# Substitutions in a minibinder against an oxidoreductase dimerisation domain protein

The target is a pyridine nucleotide-disulphide oxidoreductase dimerisation domain-containing protein.

Target sequence: MADFMARMVIRNALFLGRDKVSSLLVPWATYTAPEVAHVGLYERDLEARGIAFATYTRELADVDRAILEDDTEGFVRIHVKQGTDEILGATVVAGHAGDLISEVSVAMRAGMGLGTLASVIHPYPTTAEAIRQTGDAYNRTRLTPVVKRLFHRWLSLGQ

Starting binder: SPMSEAELARLLRALADGTLSPEDRKRVMSAFYARRKNGGMSAKEFADLISRGDFEELARRVLAQ

Backbone model:
């Protein structure tokens, strides 16, 4: 446990010899049980840059595949730019967090937002459904303000 | 020689970002090997600190062991 940082595997060797892009997206993972993986910005960096963001977390204790495997220690946590579905960063704790972070990394590289990830059909049951479920949570927050505005309009028209 | 929490935090951030020099990797590894193994952070505790970007607390916990 105390050696999480010593076991952090940096894939950067593939980038150091080949890439000079200032905006390089570099995911990483630990080889521990469970694994920990991350891609993108950290919460403190977003605060320091003055970027407003929202955070969506799905606990593995609420994910059917993790429950079936009795492997519920962990979460998927995704930060999005406030007012959009743009993914700014993600942290995953799971038995295969490194594989899961790759889905988020591909989405970010392709400019795919969290709402779009929610529209992707994931096989059931998989731990990757936790990623879709964070997108469902995002979509629910978008619906609530819209429903409130439509209801207020309805009340105004009934005047 | 002892490494400060602030210096280790900086090095841990650089390790996570993939920008840590080979020389500084040796310094980080030395700090880990100088510590006795006790109970450590859970994976969730470590991940919460990572998600937050709290490399100062990570360094503090490494040095406290």
């Amino acid at each position: 446990m105390a050696d999480f940082m010593a076991r952090m595997v940096i894939r950067n060797a593939l980038f150091l010899g080949r890439d000079k892009v200032s905006s390089l997206l570099v995911p990483w993972a630990t080889y521990t049980a469970p694994e920990v993986a991350h891609v993108g910005l950290y919460e403190r960096d977003l605060e320091a840059r003055g970027i407003a963001f929202a955070t969506y977390t799905r606990e593995l204790a609420d994910v059917d595949r993790a429950i079936l495997e009795d492997d519920t220690e962990g979460f998927v946590r995704i930060h999005v730019k406030q007012g959009t579905d743009e993914i700014l960063g993600a942290t995953v704790v799971a038995g295969h967090a490194g594989d899961l972070i790759s889905e988020v990394s591909v989405a970010m590289r392709a400019g795919m937002g969290l709402g779009t990830l929610a529209s992707v059909i994931h096989p059931y049951p998989t731990t990757a459904e936790a990623i879709r479920q964070t997108g469902d949570a995002y979509n629910r927050t978008r619906l609530t303000p819209v429903v409130k505005r439509l209801f207020h309009r309805w009340l105004s028209l009934g005047q | 020689s002892p490494m400060s929490e602030a210096e280790l935090a900086r090095l841990l951030r650089a390790l996570a970002d993939g920008t840590l020099s080979p020389e500084d990797r040796k310094r980080v590894m030395s700090a880990f090997y100088a510590r006795r193994k006790n109970g450590g952070m859970s994976a969730k505790e470590f991940a919460d600190l990572i998600s937050r970007g709290d490399f100062e607390e990570l360094a503090r916990r490494v040095l406290a062991q």

None of these binders has been made or tested, and all structures and binding effects are computed predictions.

Candidate 1. When Met41 to Phe, Ala43 to Phe and Gln65 to Leu are introduced into the starting binder, predicted binding is weakened. Originally, loop residue Met41 grazes target Met1 and Phe4, Ala43 in helix 3 rests against target Phe4 and Pro34, and terminal Gln65 has no lasting contact. The variant cannot be placed reliably. A ring may be too large for Ala43's space, but its effect is not isolated. The starting binder remains the current lead.

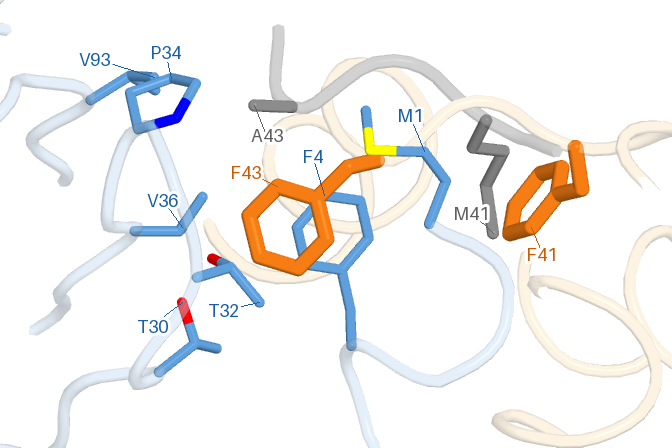
Ala43 to Phe and Met41 to Phe are overlaid on the earlier pose near target Met1, Phe4 and Pro34, with old side chains gray, new ones orange and target residues blue. These views use one predicted model apiece and draw its polar contacts as dashes; the discussion ignores those that don't recur across predictions.

Candidate 2. Swap in Asp17 to Ala and Arg52 to Ala, and the design ends up a much weaker predicted binder. In the current lead, Asp17 in helix 1 brushes target Asn12 and Tyr42, while Arg52 in helix 3 forms salt bridges with target Glu43 and Glu47. Alanine cannot pair with a charge, but with no dependable model of the complex, neither substitution can be singled out. Both are dropped.

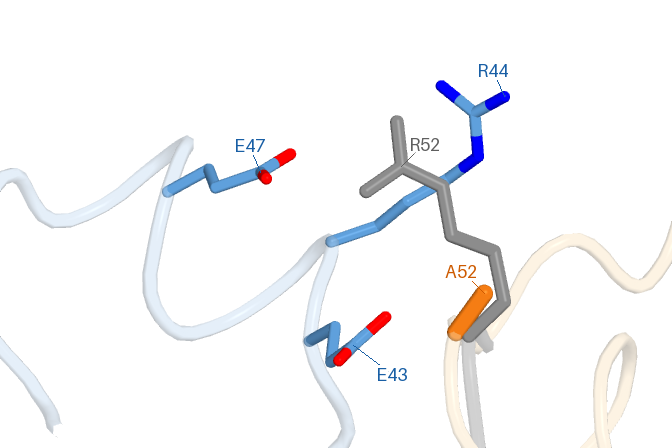
Arg52 to Ala is shown with target Glu43, Arg44 and Glu47.

Candidate 3. For the variant with Leu12 to Val and Asp17 to Pro, predicted affinity declines. Both sit in helix 1, where Leu12 has no regular target contact and Asp17 only light ones. The new binding mode is uncertain. Valine favors helices less than leucine, and proline lacks a backbone hydrogen-bond donor, so the cost may lie in the binder's fold. Neither is kept.

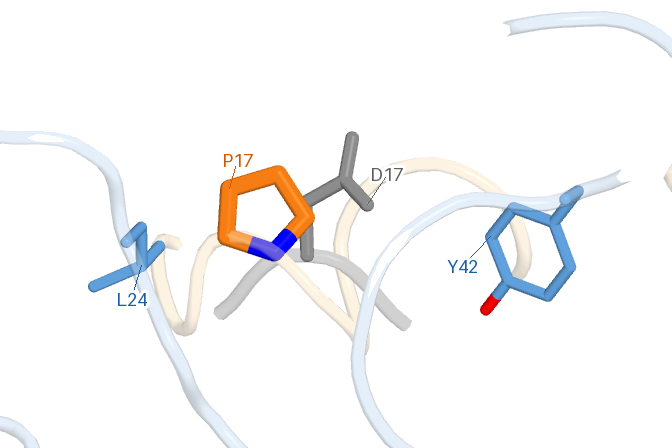
Asp17 to Pro is shown with target Leu24 and Tyr42.

Candidate 4. Following Ala47 to Gly and Phe55 to Trp, the binder is predicted to bind more tightly. In helix 3, Ala47 presses against target Val36, Phe75 and Val93, which glycine only skims. In helix 4, Trp55 takes over phenylalanine's contact with target Tyr42. The binder repositions: Ala43 gains a backbone hydrogen bond to target Glu73 and Phe46 reaches target Thr30, while hydrogen bonds to target Trp28 and Asn12 and a contact with target Met5 disappear. Removing the methyl group may let helix 3 settle better, or the larger ring may cover the tyrosine better. The pair becomes the current lead.

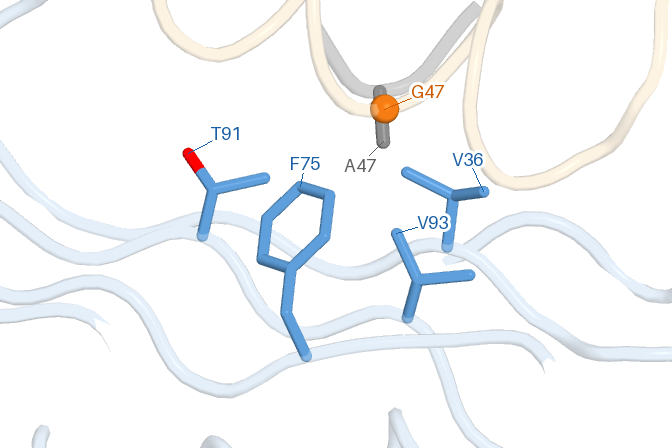
Ala47 to Gly is shown with target Val36, Phe75, Thr91 and Val93.

Candidate 5. Against the current lead, Arg36 to Val, Lys44 to Arg and Arg52 to Ala likely tie on predicted binding. Position 36 in helix 2 stays clear of the target. In helix 3, the new Arg44 preserves the salt bridge to target Glu59 but approaches the like charge of target Arg77. Ala52 gives up arginine's salt bridges, escapes its repulsion with target Arg44, and retains the backbone hydrogen bond to that residue. Those salt bridges therefore seem dispensable here. The lead is unchanged.

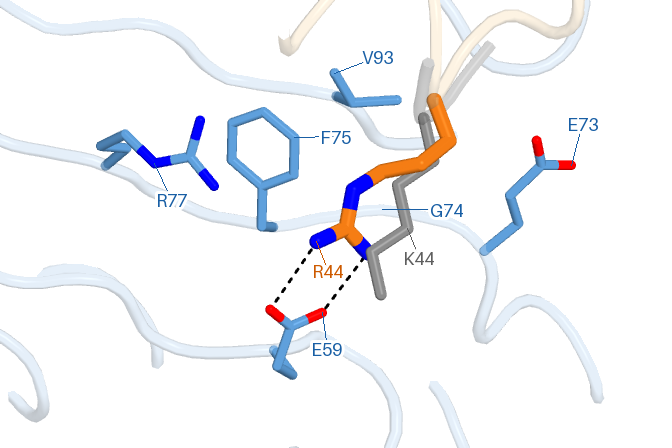
Lys44 to Arg is shown with target Glu59, Glu73, Phe75 and Arg77.

Candidate 6. When Leu15 to Ile and Ala16 to Glu are introduced into helix 1, predicted binding is greatly weakened. In the current lead, Leu15 lightly meets target Ala6 and Arg7, and Ala16 lies against target Tyr42. No trustworthy complex emerges. A charge beside the aromatic ring may be costly to bury, and β-branched isoleucine may fit the helix poorly. Both are discarded.

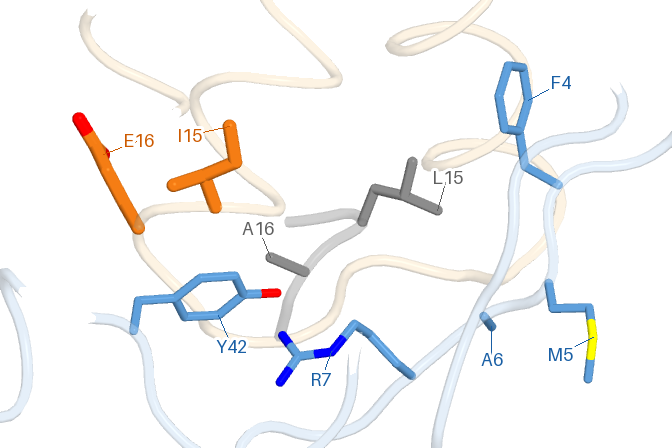
Ala16 to Glu and Leu15 to Ile are overlaid on the earlier pose near target Ala6, Arg7 and Tyr42.

Candidate 7. Swap in Ala43 to Ile, Phe46 to Leu and Gly53 to Pro, and the design ends up a far weaker predicted binder. On helix 3, Ala43 had met target Pro34 and Glu73, and Phe46 had covered target Thr30 and Val36. Gly53, in the following loop, had skirted target Tyr42 and Arg44. The variant finds no convincing position. Crowding at 43, reduced packing at 46 or a stiffened loop could each contribute, and none is retained.

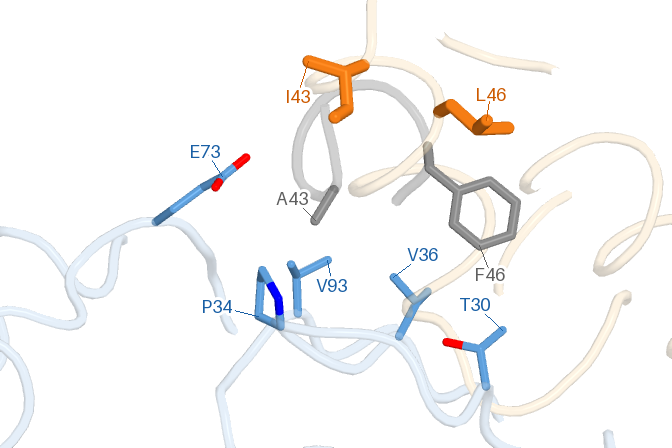
Ala43 to Ile and Phe46 to Leu are overlaid on the earlier pose near target Thr30, Pro34, Val36 and Glu73.

Candidate 8. For the variant with Tyr33 to Asn and Gly47 to Val, predicted affinity falls sharply. Tyr33 in helix 2 makes only glancing contact with target Tyr31, whereas Gly47 faces the target strands bearing Val36, Phe75, Thr91 and Val93. The variant's placement is unresolved. Although valine matches this mostly nonpolar surface chemically, it probably needs more room than the gap allows. Asn33 may also contribute, and the lead stands.

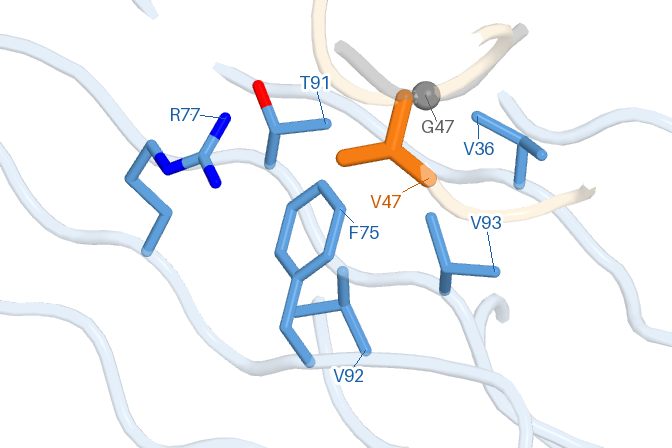
Gly47 to Val is overlaid on the earlier pose near target Val36, Phe75, Thr91 and Val93.

Candidate 9. Following Met29 to Glu and Tyr33 to Lys, the binder is expected to bind more tightly. Position 29 has no persistent target contact before or after, and Lys33 loses tyrosine's faint touch on target Tyr31, so contacts do not explain the gain. The new residues lie one turn apart in helix 2, where opposite charges could stabilize the helix while replacing exposed hydrophobic surface. This becomes the current lead.

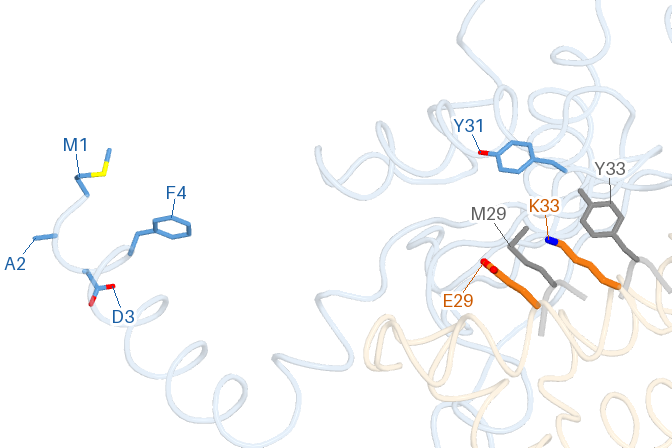
Met29 to Glu and Tyr33 to Lys are shown with target Met1, Phe4 and Tyr31.

Candidate 10. Against the current lead, Lys44 to Arg and Asp48 to Asn likely tie on predicted binding. Arginine again keeps the salt bridge from helix 3 to target Glu59. One turn along, Asn48 replaces the salt bridge to target Arg77 with a hydrogen bond and leans on target Phe75. The binder moves, adding contacts with target Met5 and Met8. A neutral polar partner for that arginine appears adequate in this setting, but neither substitution is adopted.

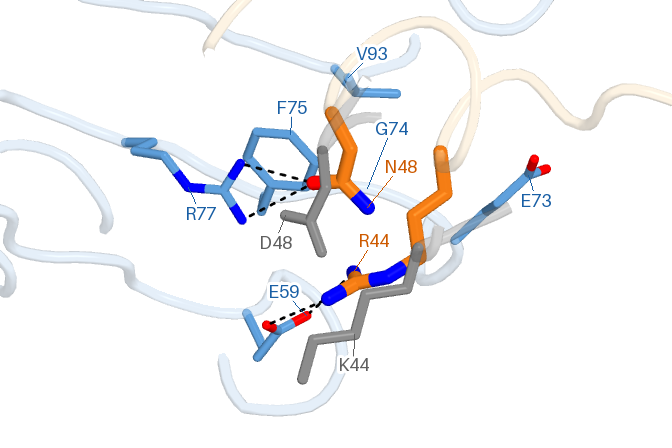
Lys44 to Arg and Asp48 to Asn are shown with target Glu59, Phe75 and Arg77.

Candidate 11. When Asp17 to Glu, Ser51 to Met and Arg52 to Lys are introduced, predicted binding is much weakened. Position 17 remains off the target. In helix 3, Ser51 touches target Thr91, and methionine extends further to target Glu43, Arg77 and His79. Lys52 keeps only the backbone hydrogen bond, and the displaced binder loses Lys44's hydrogen bond to target Glu73. Since candidate 5 tolerates losing Arg52's salt bridges, suspicion falls on a long nonpolar side chain lodged among polar groups. The set is rejected.

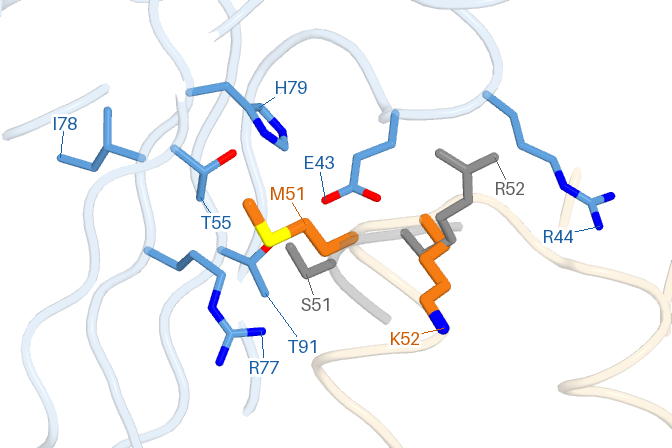
Ser51 to Met and Arg52 to Lys are shown with target Glu43, Arg44, Arg77, His79 and Thr91.

Candidate 12. Swap in Ile50 to Phe and Arg52 to Asp, and the design ends up a weaker predicted binder. Ile50 in helix 3 nestles against target Trp28, His38 and Thr91, while phenylalanine meets target Trp28 and Val36 as the binder moves. Asp52 gains a salt bridge to target Arg44 but sits near the negative target Glu43. With both charges close by, reversing the sign may only exchange one repulsion for another, and the ring may also fit less well. The lead stays.

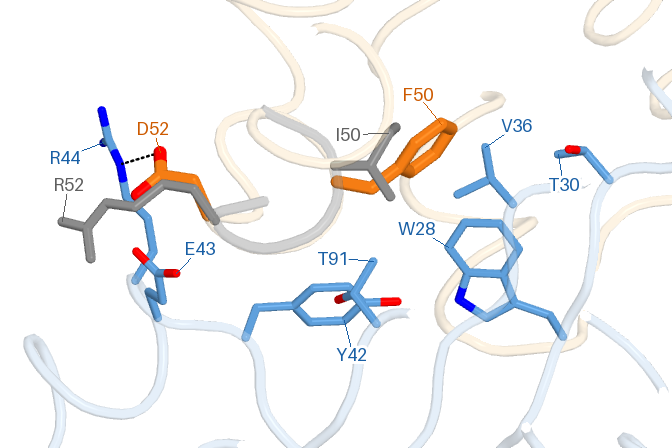
Arg52 to Asp and Ile50 to Phe are shown with target Trp28, Val36, Glu43 and Arg44.

Candidate 13. For the variant with Ser51 to Ala and Gly53 to Leu, predicted affinity drops steeply, and its position on the target is doubtful. Alanine could still make Ser51's backbone hydrogen bond to target Glu43, but lacks a hydroxyl for the polar surroundings. Leucine may resist the backbone shape that glycine allows at the end of helix 3, beside target Tyr42 and Arg44. Either could be responsible, and neither is kept.

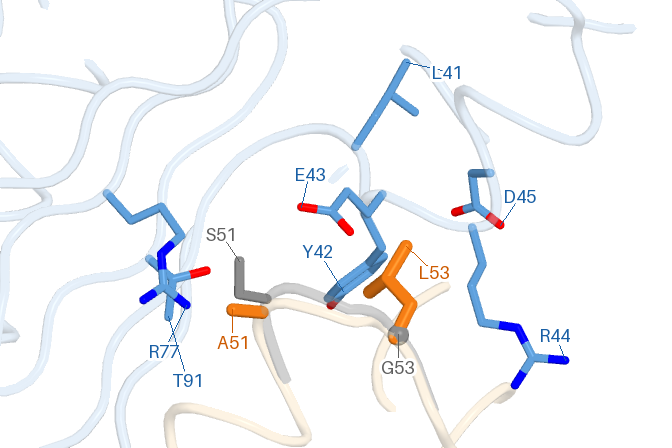
Ser51 to Ala and Gly53 to Leu are overlaid on the earlier pose near target Tyr42, Glu43, Arg44 and Thr91.

Candidate 14. Following Ala16 to Phe and Ser51 to Asn, the binder is predicted to bind about as tightly as the current lead. Phe16 keeps alanine's contact with target Trp28 and adds target Met8. Asn51 preserves the backbone link to target Glu43 and gains hydrogen bonds to target His79 and Thr91. Compared with methionine and alanine, this suggests that a compact polar residue suits position 51. The extra contacts bring no net gain, so the lead is unchanged.

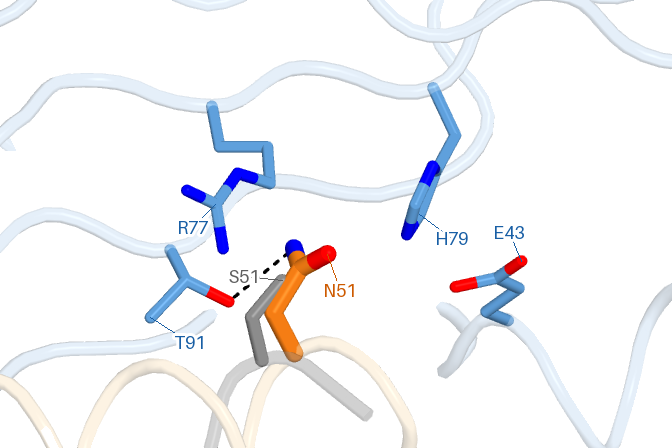
Ser51 to Asn is shown with target Glu43, Arg77, His79 and Thr91.

Candidate 15. Against the current lead, Arg36 to Leu, Arg52 to Ala and Val62 to Leu likely win on predicted binding. Leu36 reaches from helix 2 to target Thr32, a contact arginine lacked. Ala52 again sheds both salt bridges and repulsion while keeping its backbone hydrogen bond to target Arg44. Position 62 in helix 4 stays away from the target. The binder reseats, bringing Leu15 to target Trp28, Ala16 to target Tyr42 and Arg25 to the backbone of target Ala29, but candidate 12 gains the same contacts without benefit. Ala52 also appears in candidates 2 and 5, so the gain may depend on the leucines. All three enter the current lead.

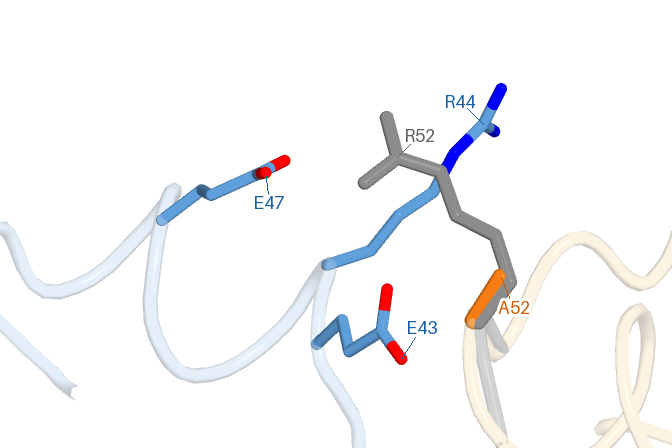
Arg52 to Ala is shown with target Glu43, Arg44 and Glu47.

Candidate 16. When Phe32 to Asn, Ile50 to Thr and Gly53 to Lys are introduced, predicted binding is severely weakened, and no reliable arrangement is found. Phe32 in helix 2 had covered target Thr30, and Ile50 had lain against target Trp28 and Val36. Smaller polar residues would probably forfeit much of this packing. Every replacement of loop residue Gly53 has now accompanied a large predicted loss, though always alongside other substitutions. None is carried forward.

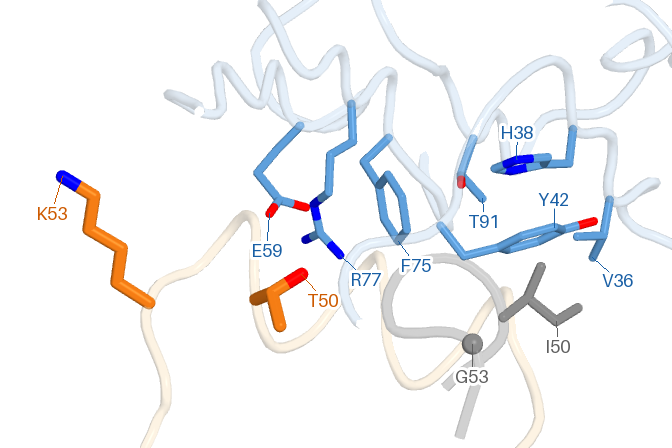
Ile50 to Thr and Gly53 to Lys are overlaid on the earlier pose near target Val36, His38, Tyr42 and Thr91.

Candidate 17. Swap in Lys33 to Leu and Lys44 to Glu, and the design ends up a weaker predicted binder. Leu33 contacts target Met5, where lysine only grazed target Tyr31 and Thr32, but it cannot pair with the binder's Glu29. Glu44 hydrogen-bonds to the backbone of target Gly74, yet loses the salt bridge to target Glu59 and faces like charges there and at target Glu73. Since arginine is tolerated at 44, the charge reversal is the likelier cause. The lead holds.

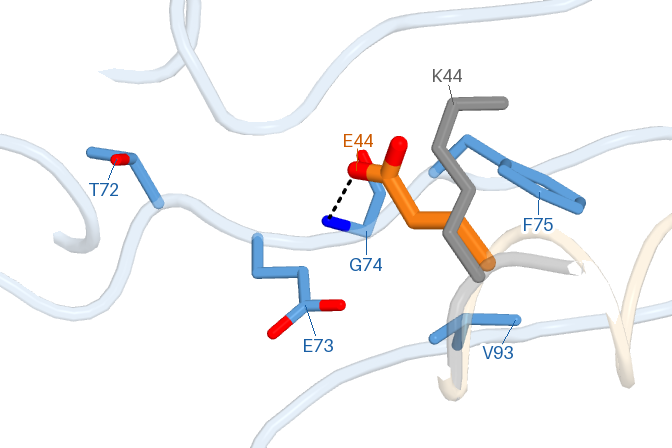
Lys44 to Glu is shown near target Glu73, Gly74 and Phe75, with the old binder overlaid on the new pose.

Candidate 18. For the variant with Ala16 to Trp and Ala52 to Asn, predicted affinity declines markedly. Trp16 meets target Tyr42 just as alanine does, and Asn52 keeps the backbone hydrogen bond to target Arg44 while adding contact with it. Elsewhere, the binder's Ala43 loses its packing against target Glu73. These modest changes do not explain so large a loss. Tryptophan may exceed the space that accommodated phenylalanine in an earlier lead. Both substitutions are set aside.

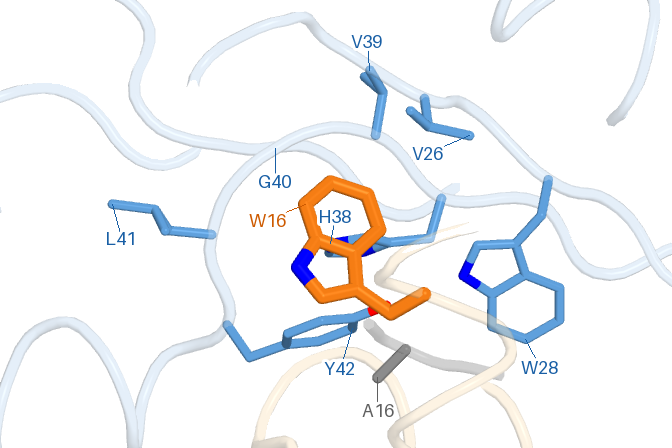
Ala16 to Trp is shown with target Trp28, His38 and Tyr42.

The best design is candidate 15, which has a confidently modelled interface and is predicted to bind far better than the starting binder. It carries Met29 to Glu, Tyr33 to Lys, Arg36 to Leu, Ala47 to Gly, Arg52 to Ala, Phe55 to Trp and Val62 to Leu.

Final binder: SPMSEAELARLLRALADGTLSPEDRKRVESAFKARLKNGGMSAKEFGDLISAGDWEELARRLLAQ

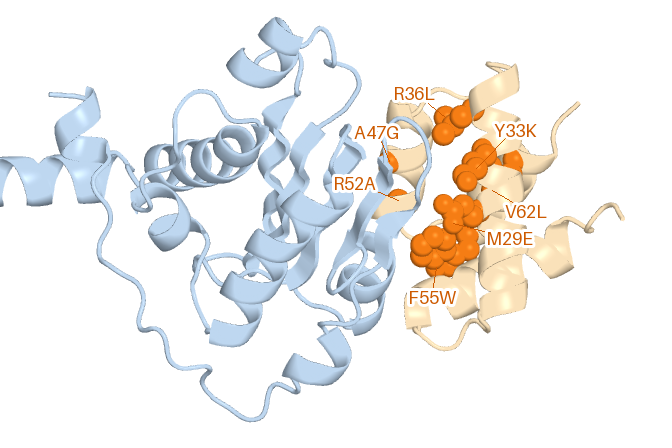
The final complex shows the target in pale blue, the binder in pale orange and side chains that differ from the start as orange spheres.

The predictions favor a binder whose helix 3 lies close to the target's strands, with small residues at 43 and 47 and isoleucine at 50 against target Trp28 and Val36. Nonpolar side chains surround it: Leu15 on target Trp28, Ala16 and Trp55 on target Tyr42, Phe32 on target Thr30 and Leu36 on target Thr32. The Glu29 and Lys33 pair is favored in helix 2.

Among polar positions, the predictions favor lysine or arginine at 44 for target Glu59, aspartate or asparagine at 48 for target Arg77, and serine or asparagine at 51 near target His79. Binder positions 51 and 52 bond backbone to backbone with target Glu43 and Arg44, and alanine suffices at 52. The binder's Asp54 and Glu56, never varied, form salt bridges with target Arg44.

The predictions disfavor bulk at binder positions 43 and 47, an acid at 44, nonpolar residues at 51, glutamate or tryptophan at 16, and any tested replacement of Gly53. Each of these preferences is inferred from substitutions made in combination.